# Side-chain swaps in a minibinder against a Snodgrassella GIY-YIG protein

The target was a GIY-YIG domain-containing protein from Snodgrassella.

Target sequence: MVVVLSASILAALPSLPQADAGWAVYLLYCKNDAFYCGITNRPAQRWQAHCSGNGARYTRMYPPLQMRLVCVGITKAAAARCEYRLKRLKAADKAVLWQLLGDFLPNS

Starting binder sequence: MTKAERKSKEALKLYKEVIKLFEEINELLEADAESKKNKKEVMKLLKKIAKKLKKIKKLGFDVPQINAFQRAVPVFAKLVQ

Computed backbone of the complex, before any changes:
């Protein structure tokens, strides 16, 4: 694919942060070489829950190796819409997006 | 309107312009990615995008989606050079 930021990726990304909106959308890279998409208002706690097997059935079956934030500072509704669209991305588009994101570093 | 509200409104305008410029790049590459004319136009658009992203960050929006767009710029540039 020649296109780095496909129309589907561009359509999935929410607008810029708003005041008093604290939700984030994240991706996890898991042991099965696939991605898990979720939302949270507490990324560090959510990461810990996934790592300890208390996050989701999927991540108990396929433990997460790394977390990256897609966006921060948005409303819960906007985060849910973004999550829905990201879950529908082709695997190749999720991989491209992942490569453009930075690692979540909760203790740095 | 407060100073913070003015910065947010300006950043949002720039963000919408960046999205549109990426869409224009996609259209050019989908039409003919090997065209020297299209490659030159893509490079021009990427330079515009880079300037706008830098301004969005200067306005206070150093956030994951903006950083991802900044990382995408050199990847696109390598594909057309």
């Amino acid at each position: 694919m020649v296109v780095v930021l496909s129309a589907s990726i561009l359509a999935a990304l929410p607008s810029l942060p708003q005041a008093d909106a604290g939700w984030a959308v994240y991706l996890l890279y898991c042991k099965n070489d696939a991605f898990y998409c979720g939302i949270t208002n507490r990324p560090a706690q959510r990461w810990q829950a996934h790592c300890s097997g208390n996050g989701a059935r999927y991540t108990r079956m396929y433990p997460p190796l790394q977390m990256r934030l897609v966006c921060v500072g948005i409303t819960k509704a906007a985060a849910a819409r973004c999550e829905y669209r990201l879950k529908r991305l082709k695997a190749a588009d999720k991989a491209v997006l992942w490569q453009l994101l930075g690692d979540f570093l909760p203790n740095s | 309107m407060t100073k913070a509200e003015r910065k947010s409104k300006e950043a949002l305008k720039l963000y919408k312009e960046v999205i549109k410029l990426f869409e224009e790049i996609n259209e050019l590459l989908e039409a003919d990615a090997e065209s020297k004319k299209n490659k030159k136009e893509v490079m021009k658009l990427l330079k515009k995008i880079a300037k706008k992203l830098k301004k969005i960050k200067k306005l206070g929006f150093d956030v994951p989606q903006i950083n991802a767009f900044q990382r995408a710029v050199p990847v696109f540039a390598k594909l057309v050079q």

All structures and binding outcomes here were predicted by a model, not measured.

## F22L+F69D

The F22L+F69D design was far less likely to bind, by the model, than the starting binder, which served as the first reference. Binder F22, in helix 1, had rested against target L5 and L10, while binder F69, in helix 3, had met those leucines and L13. The new design could not be placed on the target reliably. Burying a charged aspartate among leucines is costly and was a plausible cause, although shrinking residue 22 may also have contributed.

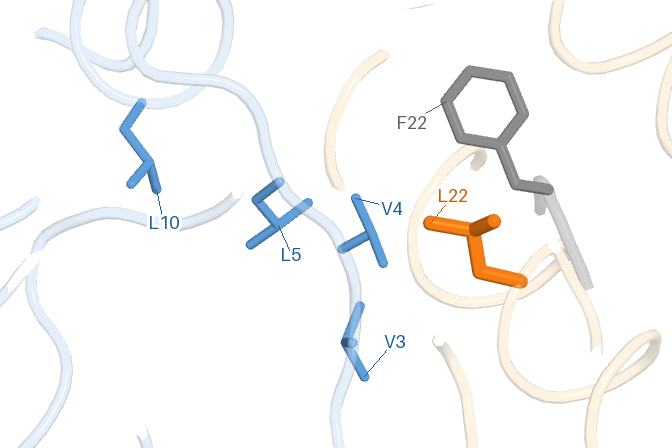
F22L beside target V3, V4, L5 and L10, with the old side chain in gray, the new one in orange and target residues in blue. The close-ups each come from a single predicted structure, whose polar contacts are dashed; the discussion ignores those that don't recur across predictions.

## Y15Q+P64V

Y15Q+P64V was expected to reduce affinity sharply and was not kept. In binder helix 1, glutamine preserved the tyrosine's hydrogen bond to the backbone of target P14 and its contact with L16, but no longer reached S15. In helix 3, valine retained the proline's contacts with target L69 and V72 and added C71. Other contacts shifted in both directions, with binder A68 leaving target L100 and binder F69 leaving target L10. Losing either the aromatic ring or the rigid proline might have changed how the binder sat.

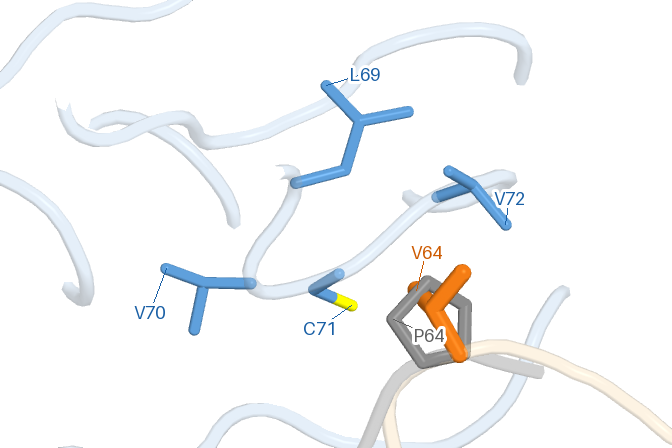
P64V with target L69, V70, C71 and V72.

## A72K

A72K was far inferior to the reference by the score. The binder's small helix 3 alanine had fitted against target L5 and L100. Lysine kept both contacts, reached target V3 and V4, and hydrogen-bonded to the V3 backbone. However, binder V75 lost target V4, and binder F76 lost target L5. The long, charged side chain probably displaced its neighbors from a nonpolar surface that suited them better.

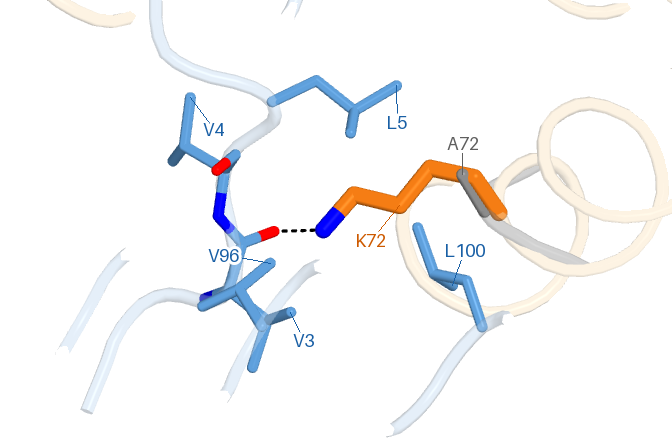
A72K among target V3, V4, L5, V96 and L100.

## A72Y

With A72Y, the design was also much less likely to bind, by the model. Tyrosine formed hydrogen bonds to the backbone of target V3 and L5, but binder V75 again lost target V4, and binder F76 traded target V4 and L5 for V3. Two chemically different replacements had disturbed the same neighbors, suggesting that size was the problem and that new hydrogen bonds could not make up for it. The starting binder remained the reference.

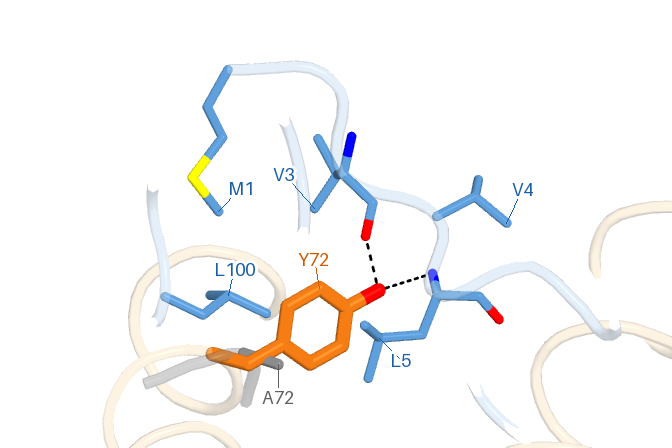
A72Y alongside target M1, V3, V4, L5 and L100.

## F61Y+A68M

F61Y+A68M was expected to enhance affinity, and this design became the reference. In the binder loop before helix 3, tyrosine touched target L16 and P17 just as phenylalanine had. Within helix 3, A68 had reached only target L100, whereas methionine also extended to L13, L97 and L101. A flexible, nonpolar chain is well suited to filling space among leucines. That made A68M the likelier source of the gain, but neither swap was tested alone.

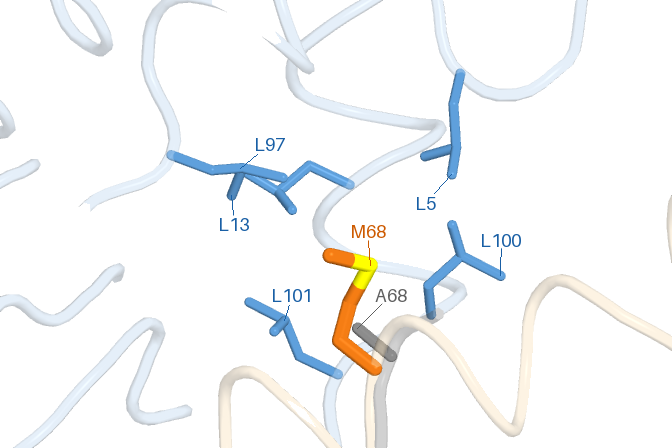
A68M with target leucines L5, L13, L97, L100 and L101.

## Y61I+R71L

By the score, Y61I+R71L was markedly inferior to the new reference and was set aside. Isoleucine in the binder loop held on to target L16 but lost P17, which both aromatic residues had reached. In helix 3, leucine lay against target L100, as arginine had in the reference. Aromatic rings often stack well on proline, so the lost P17 contact offered one explanation. Removing arginine's long, polar side chain offered another.

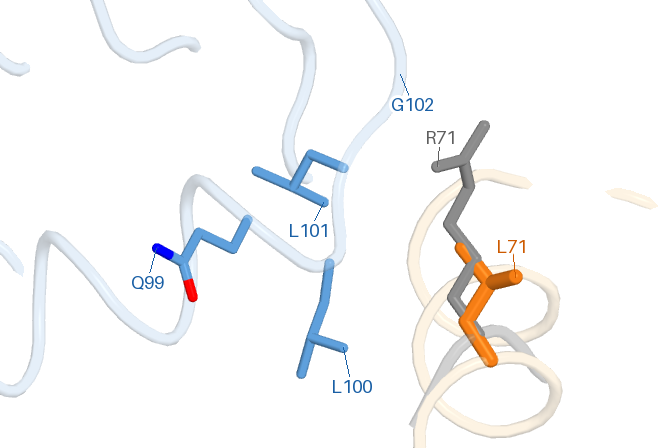
R71L near target Q99, L100, L101 and G102.

## E23R

E23R left predicted affinity about the same and was not carried forward. Both glutamate and arginine at this binder helix 1 position only grazed target L10. Since reversing the charge made little difference, the position probably had no important electrostatic partner on the target.

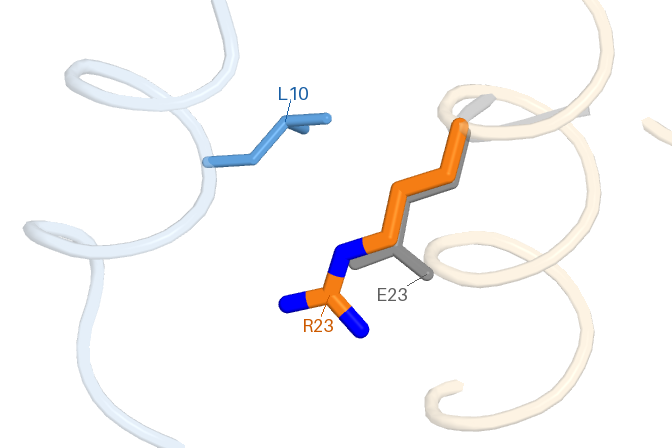
E23R and target L10.

## I19L

The I19L design was about as likely to bind, by the model, as the reference, which stayed in place. Isoleucine in binder helix 1 had made only marginal contact with target L10, and leucine did the same. Moving the branch point of this nonpolar side chain apparently added no useful packing.

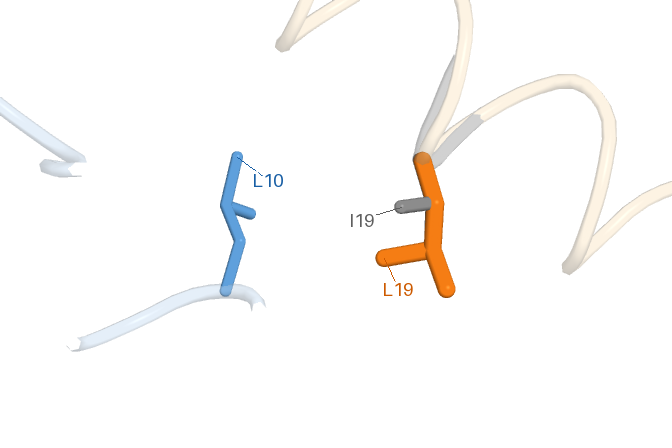
I19L next to target L10.

## Y15M+P64I

Y15M+P64I was expected to reduce affinity greatly and was dropped. Methionine at binder position 15 still met target L16, but it lacked a hydroxyl, and the hydrogen bond to the P14 backbone disappeared. Isoleucine kept the proline's contacts with target strand residues L69 and V72, while neighboring binder V63 lost target V72. Both designs that changed Y15 and P64 together had now fared poorly, without revealing which residue mattered more.

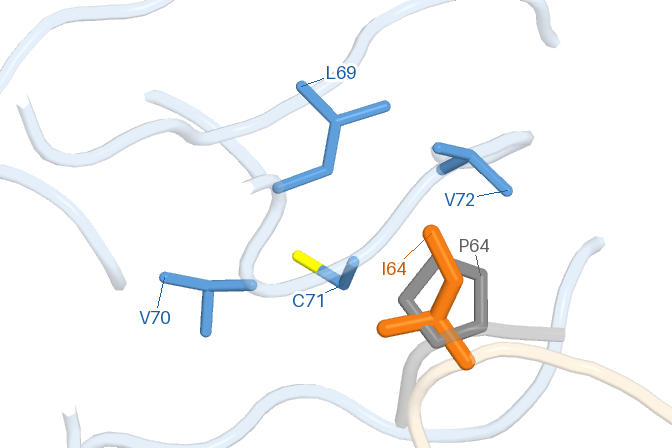
P64I beside target L69, V70, C71 and V72.

## F22I+E30K

F22I+E30K was roughly level with the reference by the score, and neither helix 1 swap was retained. Isoleucine maintained the phenylalanine's contacts with target L5 and L10, suggesting that a ring was not essential there. Binder residue 30 had no consistent target partner as either glutamate or lysine. Meanwhile, binder M68 exchanged one target leucine for another, gaining L5 and losing L97.

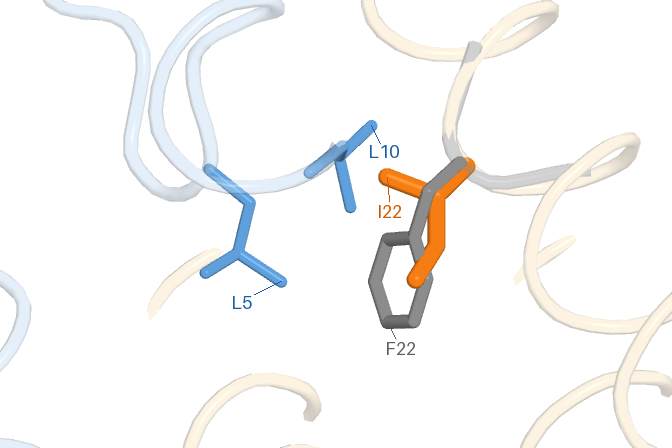
F22I with target L5 and L10.

## Q65N+F76T

Q65N+F76T made binding far less likely, by the model, and the reference stood. In helix 3, binder Q65 had touched target C71 and hydrogen-bonded to the V72 backbone, while binder F76 had covered target V4 and L5. Both swaps shortened a side chain, which might have put those partners out of reach. The predicted complex was too uncertain to show what the new residues did.

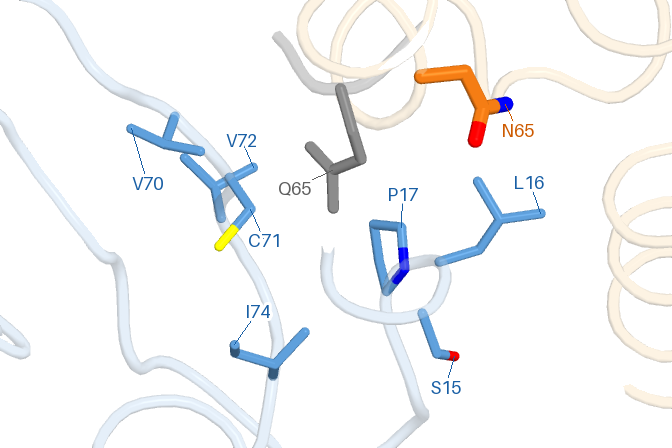
Q65N laid onto the earlier design's pose, with target S15, L16, P17, V70, C71, V72 and I74.

## F76T

F76T alone was superior by the score and became the reference. Threonine gave up the phenylalanine's contact with target L5 and only brushed V4. Elsewhere, binder L29 gained target V3, and binder R71 formed a hydrogen bond to the backbone of target L101. Removing the bulky ring may have let the two proteins settle together more comfortably. This result also implicated Q65N, alone or in combination with F76T, in the previous design's decline.

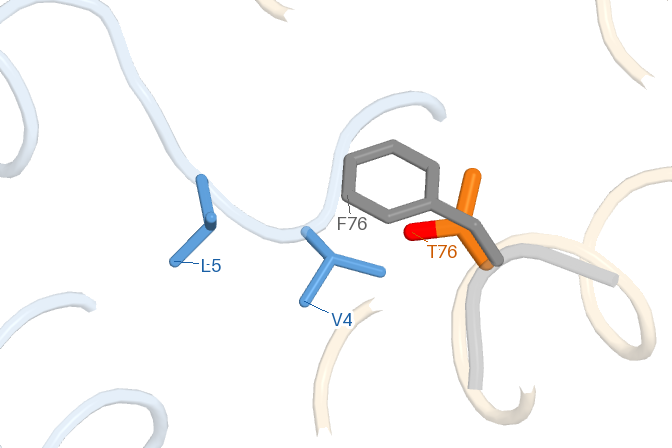
F76T beside target V4 and L5.

## Y15R+L79Q

For Y15R+L79Q, a large reduction in affinity was expected, and the pair was discarded. Binder Y15 had hydrogen-bonded to the backbone of target P14 and leaned on L16, while binder L79, late in helix 3, had met target V3. No dependable arrangement emerged for the new complex. Both swaps put more polar groups where nonpolar contacts had been, so either could have been responsible.

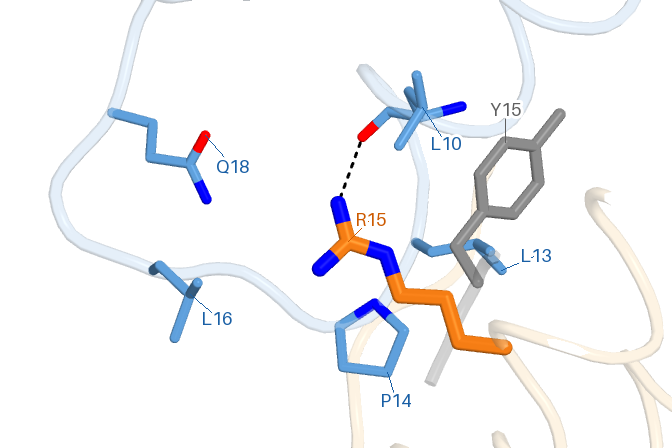
Y15R with target L10, L13, P14, L16 and Q18.

## M68W

M68W left the design much less likely to bind, by the model, so methionine stayed. Binder M68 had nestled among target L5, L13, L97, L100 and L101. With tryptophan, the model could not settle on a binding arrangement. The leucine cluster had accommodated alanine and methionine but probably lacked room for a rigid double ring, however hydrophobic.

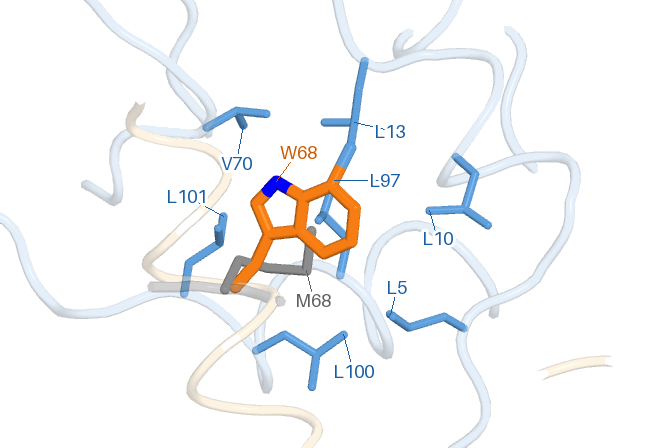
M68W amid target L5, L10, L13, V70, L97, L100 and L101.

## R71I+T76M

The R71I+T76M design was far inferior by the score and was not adopted. Isoleucine at binder position 71 still touched target L100 but could not reproduce arginine's hydrogen bond to the L101 backbone. Methionine at 76 found no lasting partner. Binder N26 and E30 also lost target V3, and binder V75 lost target V4. The missing hydrogen bond and the reduced contact with the target's N-terminal segment were both plausible costs.

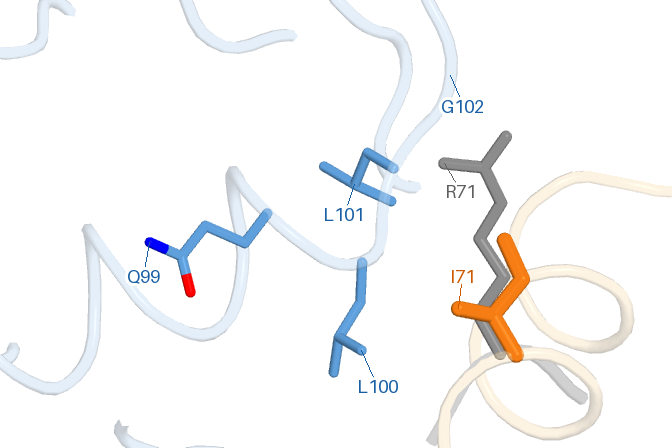
R71I alongside target Q99, L100, L101 and G102.

## I19P+E23F

I19P+E23F was expected to leave affinity essentially unchanged, and the reference was kept. Both binder positions merely skimmed target L10 before and after, so even a large aromatic ring found little to engage. Proline usually destabilizes the middle of a helix, and its apparent tolerance in helix 1 was no assurance that a real protein would fold equally well.

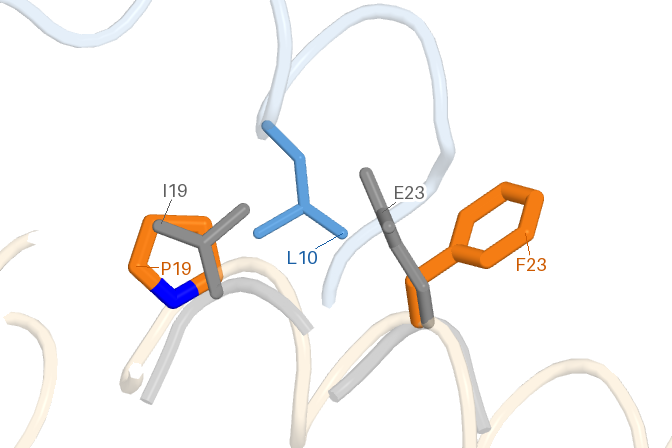
I19P and E23F near target L10.

## Q65V+F69L

With Q65V+F69L, the design was more likely to bind, by the model, and became the reference. Binder residue 65 kept its main-chain hydrogen bond with the backbone of target V70, while its side-chain contact moved from target C71 to P14. Binder L69 retained only target L13 of the three leucines that phenylalanine had touched. Binder I19 gained target L13 and binder P64 gained target V70, although binder A72 lost target L100.

Smaller nonpolar side chains may have allowed a closer fit. The earlier N65 and D69 were also smaller, but polar or charged, and both had appeared in poorly rated designs. Neither of the new swaps could be credited separately.

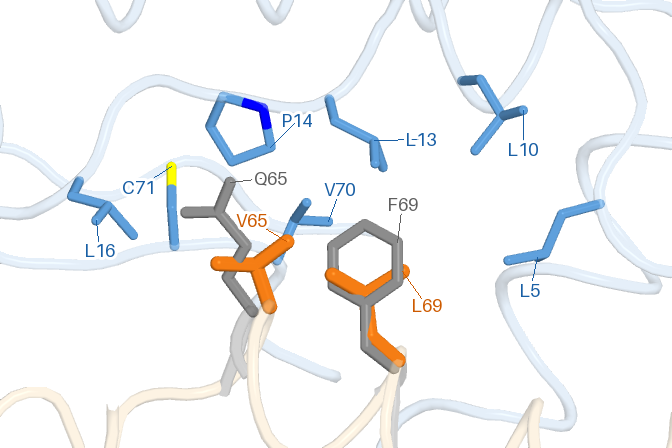
Q65V and F69L with target L5, L10, L13, P14, L16, V70 and C71.

## M68I+R71W

M68I+R71W was expected to reduce affinity substantially and was rejected. Isoleucine reached the same target leucines as binder M68, namely L97, L100 and L101. Tryptophan, however, lost arginine's hydrogen bond to the backbone of target L100 and scarcely met that residue. Binder V65 also lost its backbone hydrogen bond with target V70, while binder I19 and L79 parted from target L13 and V3, respectively. Such widespread losses suggested that the branched isoleucine, the bulky tryptophan or both had shifted the binder.

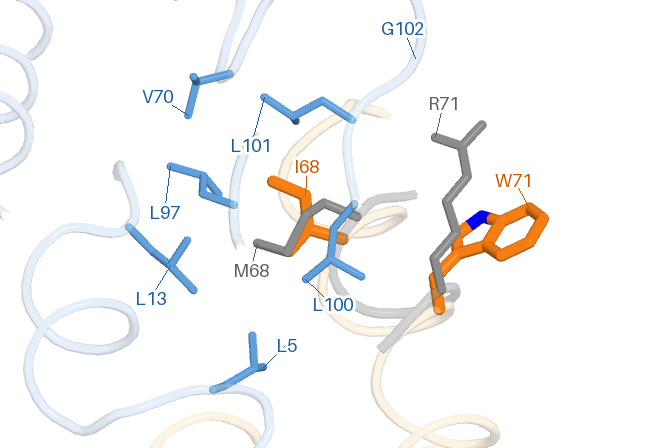
M68I and R71W with target L5, L13, V70, L97, L100, L101 and G102.

## The final design and what the target favored

The best design carried F61Y+Q65V+A68M+F69L+F76T. It was far superior to the starting binder by the score, and its interface was predicted with confidence.

Final binder sequence: MTKAERKSKEALKLYKEVIKLFEEINELLEADAESKKNKKEVMKLLKKIAKKLKKIKKLGYDVPVINMLQRAVPVTAKLVQ

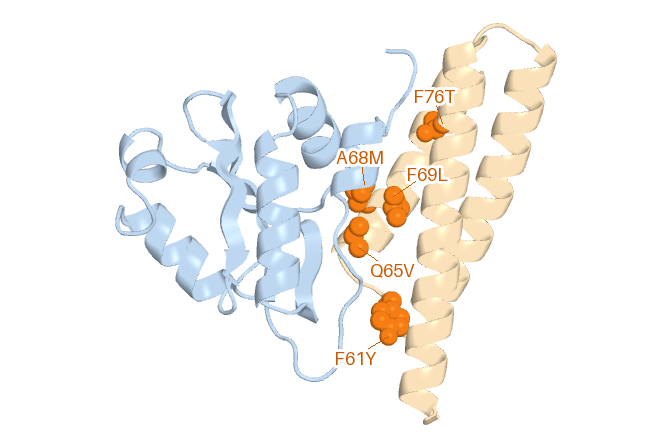
The whole final complex, with the target in pale blue, the binder in pale orange and side chains that differ from the start as orange spheres.

The predictions favored a largely nonpolar binder face with carefully sized side chains. On helix 3, that meant flexible methionine at 68 against target L97, L100 and L101, small alanine at 72 against target L5, and threonine rather than phenylalanine at 76. Valine at 65 and leucine at 69 were favored together, meeting target P14 and L13. On helix 1, either phenylalanine or isoleucine at 22 covered target L5 and L10, while positions 19, 23 and 30 tolerated the swaps tried.

Around this core, the favored design hydrogen-bonded to the target backbone through binder Y15, N26, R71 and the main chain of V65. It also kept an aromatic residue at 61 against target L16 and P17, and proline at 64 against the target strand. Every design replacing binder Y15, P64 or R71 fared much worse, although each carried a second swap. The predictions argued most directly against large residues at 72 and tryptophan at 68 and, more tentatively, against asparagine at 65 and aspartate at 69.